The target is carbon monoxide dehydrogenase from unclassified Thermoplasmatales, possibly a single domain of it.

Target sequence: MQFNGEFEVAAPIKEVYSFLSDIDKIIAIIPDLLSVEKIDANSSRLSVKAGLSFIKGKFNLLFEIKDRKEDDSVAVSARGSGSGSSLDLKASYALRPVDAGKTAVSWNVEMTMGGMVASMGSRVLNGAAEKYIKTLTASFQRSFEDGTKQ

Starting nanobody (binder), numbered sequentially: QVQLQESGGGLVQAGGSLRLSCAASGRTFIYFNMGWFRQAPGKEREFVATIDTIRDRTYYTDSVKGRFTISRDNAKNTVYLQMNSLKPDDTAVYYCAAGRAGRRRLTLPESFDYWGQGTQVTVSS

Structure prediction before any mutation:
Amino acid sequence: MQFNGEFEVAAPIKEVYSFLSDIDKIIAIIPDLLSVEKIDANSSRLSVKAGLSFIKGKFNLLFEIKDRKEDDSVAVSARGSGSGSSLDLKASYALRPVDAGKTAVSWNVEMTMGGMVASMGSRVLNGAAEKYIKTLTASFQRSFEDGTKQ
Amino acid sequence: QVQLQESGGGLVQAGGSLRLSCAASGRTFIYFNMGWFRQAPGKEREFVATIDTIRDRTYYTDSVKGRFTISRDNAKNTVYLQMNSLKPDDTAVYYCAAGRAGRRRLTLPESFDYWGQGTQVTVSS
């Protein structure tokens, strides 16, 4: 499965890159995080609660930053299993300044799912993945907004 | 899961100072926004201060600005509230709270998932 899109963040490109290139900052916005075992600056093992209504239990993921280009792009991967299902995910984020206080983020996600969840068909899986990506994108944007804003 | 334990409350005269501490359990402390809320008898729990984990930005309710300082020590898994120039109106149970990054409205209790049991602060005139 493959997904792509673009969104804007209310921050300068250096701040957005600093966030995306810091594995701890990225992990901080992952929904339903249960545990983290940091391996090094580029990789951590995560346990997350399954965020889809049809998948229950825990997923154990190896999360890695695979490549960084300063103020330009970050590439990540997540792979692992849980609840009779498996996940292999690769994502890239390309940054472009819009103006001094705003950055455009172009993203691409390539995802392979296996086991029980793969039998549900591509339409159901695409819908669930899009909803999860929307949630993560919103959390990303909110990390740069004024915390007092309604 | 995270467990939070407040300490440092007590009785102090108006104009005095107290430092509250909140120790967090587990290895996930660095992934949480941390906050302090307070509740006086007969009132709703109100926002006091928050420090976010992404940008280390601090937020304060207007009545404590310039008197209270929130800070964190990631090595000790601890968040602090330094309270100076205390007033009788600051009398309340103070609660430590932890919430995931990327939440909206860091001044609202709904943005926090984990709470301590609270510590009493009493400011006498």

All structures, and every gain, loss or tie described here, are computed rather than measured.

## T53Y

Binder Thr53, in CDR2, only grazes target Ala28. Replacing it with tyrosine is expected to reduce affinity sharply. The mutant has no reliable pose, perhaps because the ring cannot fit against this target helix.

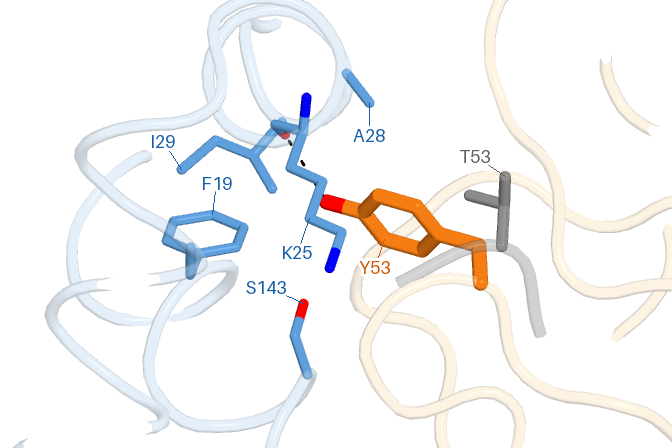
T53Y near target Lys25, Ala28 and Ile29, with the old side chain gray, the new one orange and target residues blue. Dashes in these pictures mark polar contacts in a single prediction; the text counts only contacts that most of the models share.

## L106Q

Leu106, in CDR3, rests on target Gly147 and forms a backbone-to-backbone hydrogen bond with it. The glutamine mutant scores level with the working design and is not kept. Both contacts survive, suggesting that the main chain matters most here.

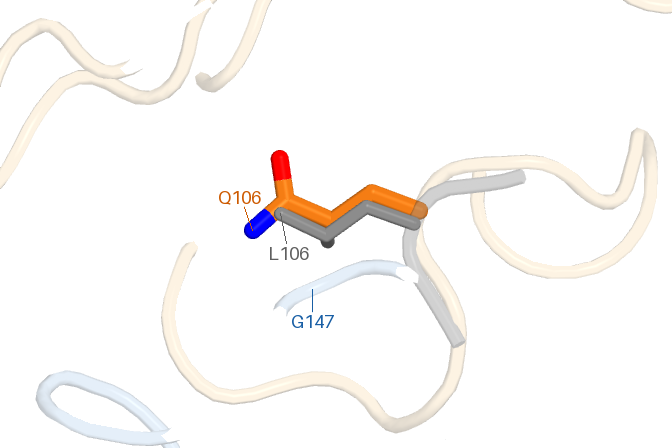
L106Q beside target Gly147.

## Y59G

CDR2 Tyr59 lies against target Gly147 and Thr148 and hydrogen-bonds to the Gly147 backbone. With glycine here, the mutant scores below the working design. Only a faint contact with Thr148 remains, and new contacts from binder Phe47, Thr50 and Arg57 apparently cannot replace the ring.

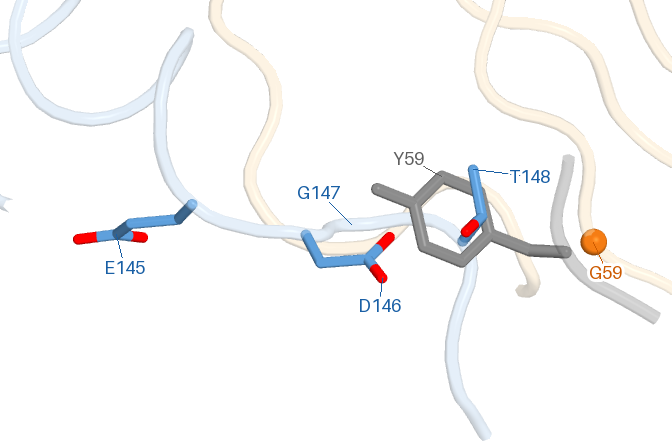
Y59G beside target Glu145 to Thr148.

## R27I and R103W

CDR1 Arg27 brushes target Val36 and Glu37, and CDR3 Arg103 brushes target Arg142. Making both hydrophobic is expected to reduce affinity greatly. No dependable pose emerges, and the sparse original contacts do not reveal which mutation is responsible.

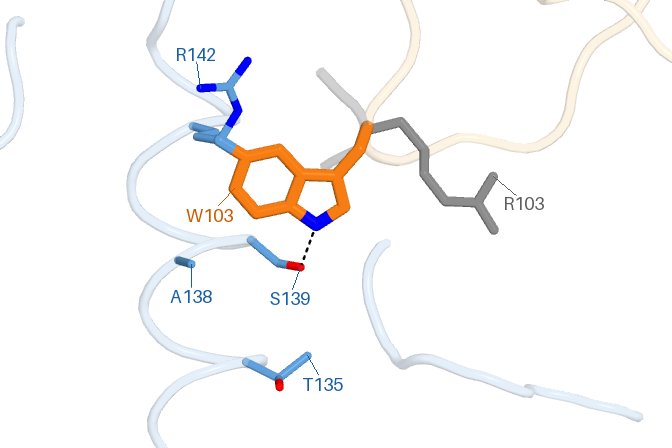
R103W near target Ala138, Ser139 and Arg142.

## I30Y and T53R

CDR1 Ile30 sits against target Asp24, while Thr53 lightly touches target Ala28. The double mutant scores below the working design. Tyr30 finds no stable contact, Arg53 approaches the like-charged target Lys25, and binder Tyr31 loses its hydrogen bond to Asp24. Repulsion and lost contacts could both contribute.

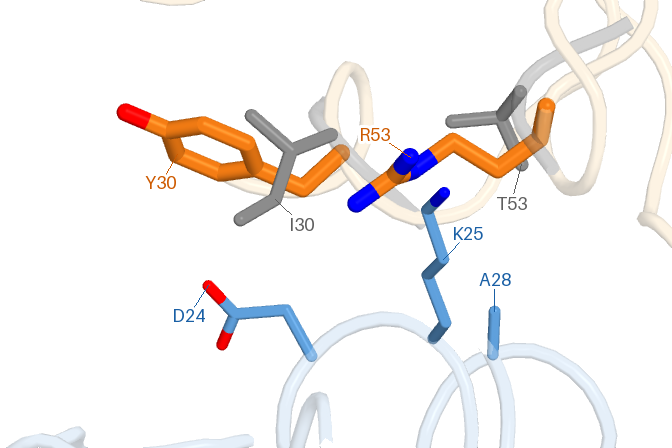
T53R and I30Y near target Asp24, Lys25 and Ala28.

## G102Q

The backbone of CDR3 Gly102 hydrogen-bonds to target Arg142. Glutamine is expected to leave affinity essentially unchanged, so glycine stays. Gln102 instead bonds to the backbone of target Ile29 and Ile30, while binder Arg100 loses its own bond to Ile30 and its contact with target Leu33. The gains and losses may cancel.

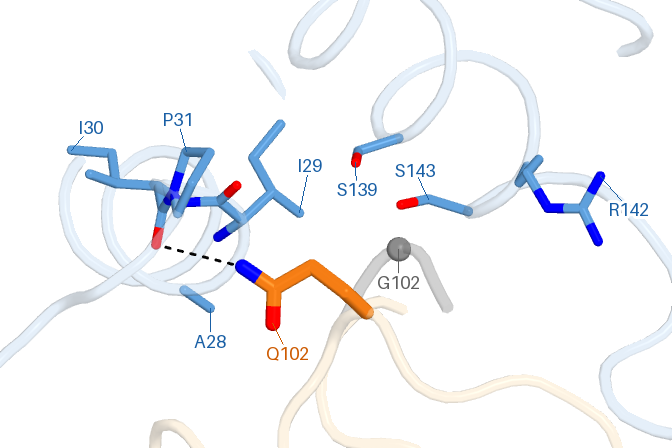
G102Q near target Ile29, Ile30 and Arg142.

## R27Y

Binder Arg27, lightly touching target Val36 and Glu37, becomes tyrosine. A reduction in affinity is expected. Tyr27 makes no lasting contact, and the loss of a positive charge near Glu37 may account for the drop.

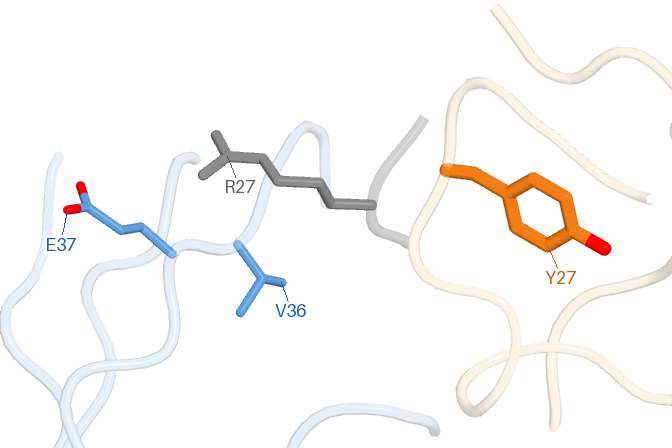
R27Y near target Val36 and Glu37.

## Y59K and G102L

This mutant replaces binder Tyr59, which covers target Gly147 and Thr148, and Gly102, whose backbone bonds to target Arg142. It scores far below the working design and cannot be placed with confidence. Loss of the ring is a plausible cause, given Y59G, but Leu102 may share the blame.

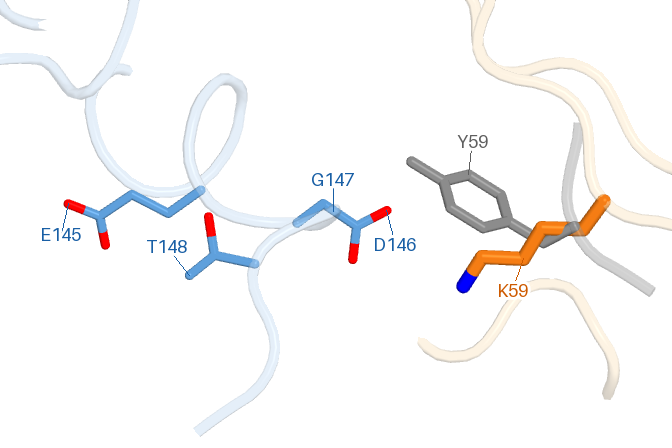
Y59K beside target Glu145 to Thr148.

## R104G

CDR3 Arg104 leans on target Arg142 despite their like charges. Glycine is expected to reduce affinity. It scarcely reaches Arg142, and binder Tyr59 loses its hydrogen bond to target Gly147. Lost packing and a more flexible loop probably outweigh any relief of repulsion.

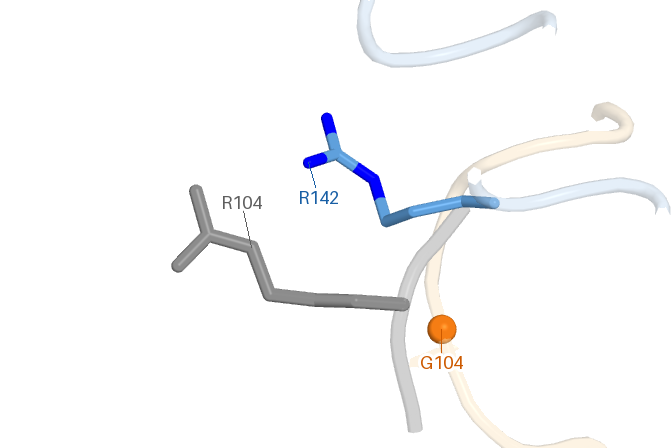
R104G beside target Arg142.

## F32L and R100K

CDR1 Phe32 has no persistent target contact. CDR3 Arg100 hydrogen-bonds to the backbone of target Ala28 and Ile30 and touches target Leu33. The double mutant scores far above the working design and replaces it.

Leu32 also stays off the target, while Lys100 keeps both bonds and now lies against target Ile29. Binder Thr28 gains contact with Leu33, and binder Ile54 with Ile29. Binder Arg55 trades its links to target Glu15 and Phe144 for a bond to the Arg142 backbone, and binder Ile30 leaves target Asp24. Lysine's compact amine may suit the carbonyls at the helix end, or leucine may let the loops settle differently, but neither mutation is tested alone.

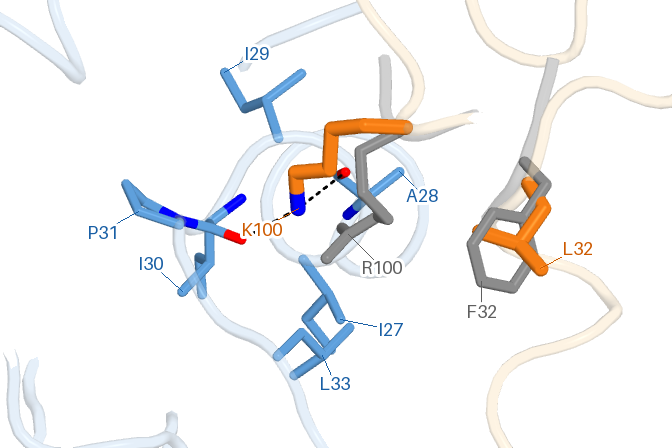
R100K and F32L near target Ala28, Ile29, Ile30 and Leu33.

## R55E

CDR2 Arg55 now hydrogen-bonds to the backbone of target Arg142, Ser143 and Glu145. Reversing its charge is expected to reduce affinity severely, and no credible pose results. Glutamate cannot donate bonds to backbone carbonyls and would likely be repelled by target Glu145 and Asp146.

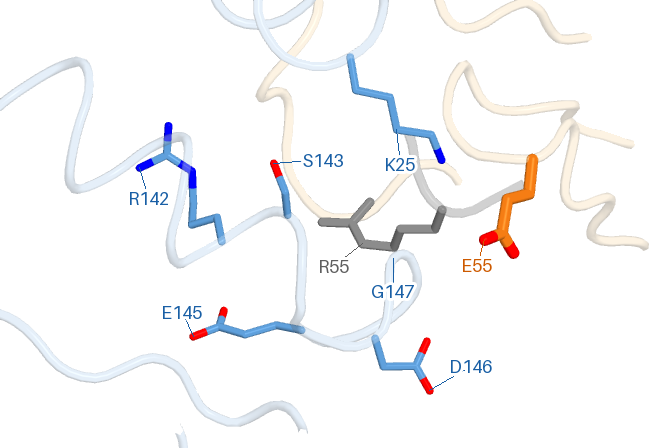
R55E, laid onto the earlier design's pose, near target Arg142, Ser143, Glu145 and Asp146.

## R27W and I54N

Binder Arg27 now touches target Ser35. CDR2 Ile54 nestles among target Phe19, Lys25, Ile29 and Ser143, with a backbone hydrogen bond to Lys25. The double mutant scores far below the working design, with no trustworthy pose. Polar asparagine probably suits this largely nonpolar patch poorly, although tryptophan could also contribute.

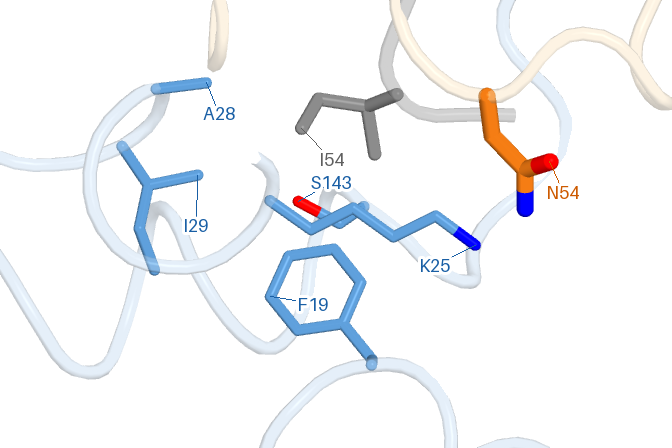
I54N near target Phe19, Lys25, Ile29 and Ser143.

## T28L

CDR1 Thr28 contacts target Leu33 and Ser35 at the start of a strand. Leucine is expected to enhance affinity, and this mutant becomes the working design. Leu28 keeps both contacts and adds target Leu34, so the longer hydrophobic side chain probably covers more nonpolar surface.

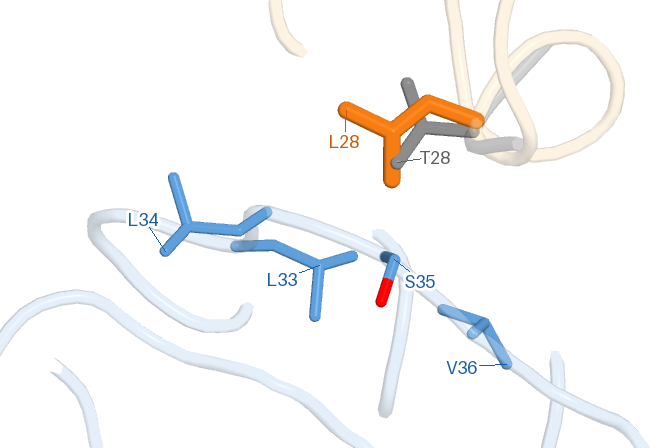
T28L beside target Leu33, Leu34 and Ser35.

## L108F

CDR3 Leu108 only just reaches target Gln150. The phenylalanine mutant scores about the same as the working design and is set aside. The ring makes fuller contact with Gln150, but covering this polar terminal residue seems to add little.

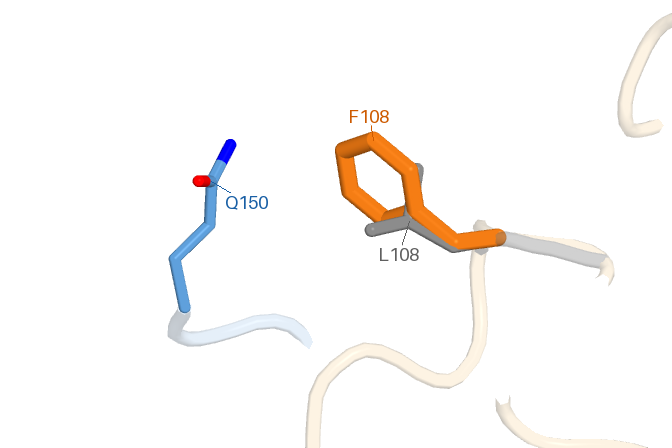
L108F beside target Gln150.

## I54V

Binder Ile54, which touches target Phe19, Lys25, Ile29 and Ser143, is shortened to valine. An enhancement of affinity is expected, and the mutation is carried forward. Val54 retains Phe19 and Lys25, including the backbone bond, but gives up Ile29 and Ser143. The contacts do not explain the gain, though a smaller nonpolar group may fit with less strain.

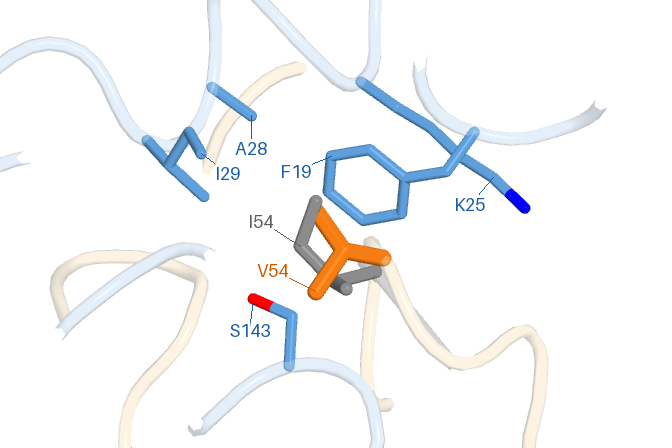
I54V near target Phe19, Lys25, Ile29 and Ser143.

## R105L

CDR3 Arg105 pairs its backbone with those of target Gly147 and Lys149 and rests on target Gln150. With leucine, the mutant scores below the working design. Leu105 lies along target Thr148 to Gln150 but lacks both backbone bonds. Their loss may outweigh the hydrogen bonds that binder Tyr59 and Gly102 regain.

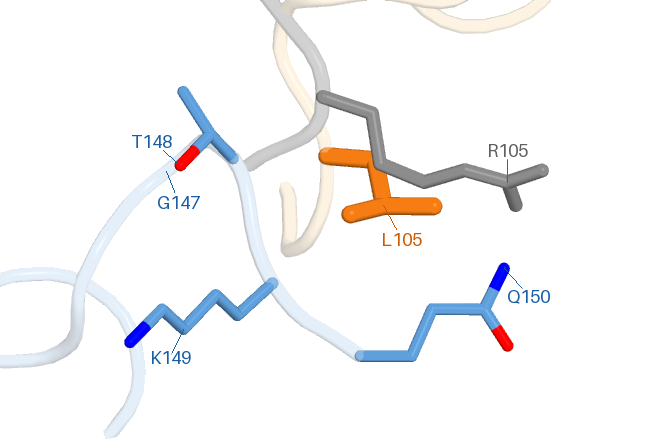
R105L beside target Gly147 to Gln150.

## Y31R

CDR1 Tyr31 hydrogen-bonds to target Asp24 and packs against it and target Ile27, Ala28 and Val36. Arginine is expected to reduce affinity substantially, and the mutant's pose is uncertain. Although arginine could pair with Asp24, it is probably a poor substitute for a ring between helix and strand.

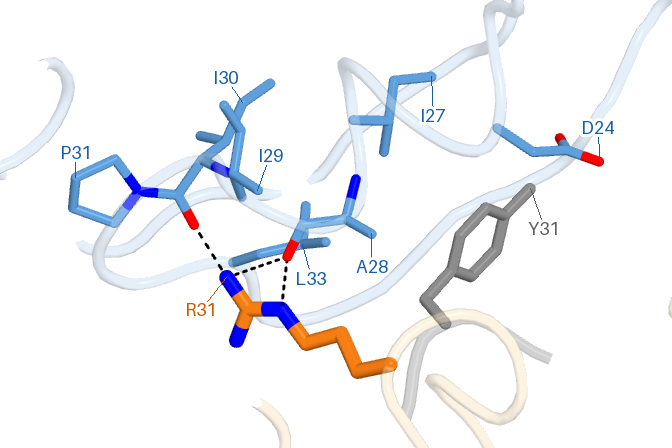
Y31R near target Asp24, Ile27 and Ala28.

## D56N

CDR2 Asp56 forms a salt bridge with target Lys25. Its neutral counterpart, asparagine, scores below the working design. Asn56 holds no steady contact, and binder Arg55 and Arg104 lose links to target Ser143 and Glu145, respectively. Since the shape hardly changes, the missing charge is the likely cause.

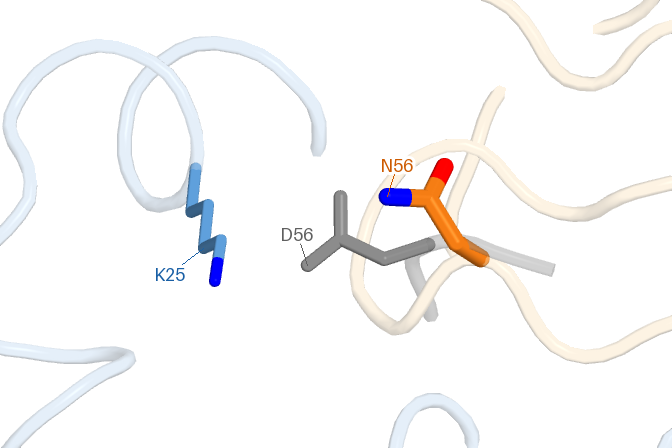
D56N beside target Lys25.

## Final design

The best design carries T28L, F32L, I54V and R100K. It scores far above the starting nanobody, and its interface is predicted with confidence.

Final sequence: QVQLQESGGGLVQAGGSLRLSCAASGRLFIYLNMGWFRQAPGKEREFVATIDTVRDRTYYTDSVKGRFTISRDNAKNTVYLQMNSLKPDDTAVYYCAAGKAGRRRLTLPESFDYWGQGTQVTVSS

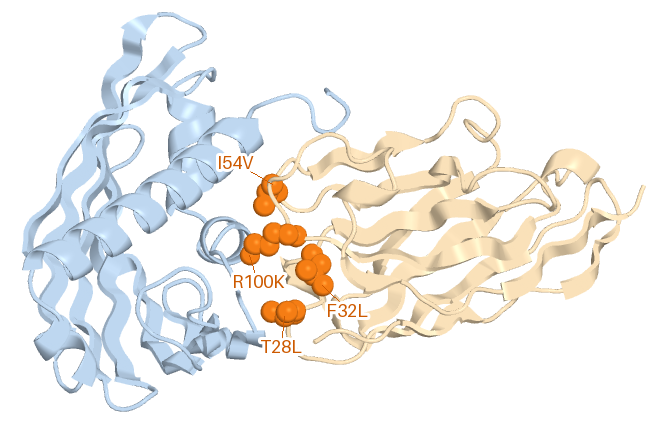
The final complex, with the target pale blue, the binder pale orange and side chains that differ from the start as orange spheres.

Around the target helix bearing Asp24 to Ile29, the predictions favor tyrosine at binder position 31, a small hydrophobic residue at 54 against target Phe19, and an acidic residue at 56 facing target Lys25. They favor lysine at 100, bonding to the backbone at the helix end, together with leucine at 32. Leucine at 28 extends the interface onto target Leu33 to Ser35.

Along target Arg142 to Gln150, they favor hydrogen bonds to the backbone, from the side chain of binder Arg55 and the main chain of binder residues 105 and 106. Binder Tyr59 covers target Thr148, and binder Arg104 forms a salt bridge with target Glu145 in the final model. Binder positions 102, 106 and 108 tolerate some change.

The predictions disfavor bulky residues at binder position 53, hydrophobic or aromatic replacements at 27, glycine at 59 or 104, leucine at 105, arginine at 31, and reversing the charge at 55 or removing it at 56.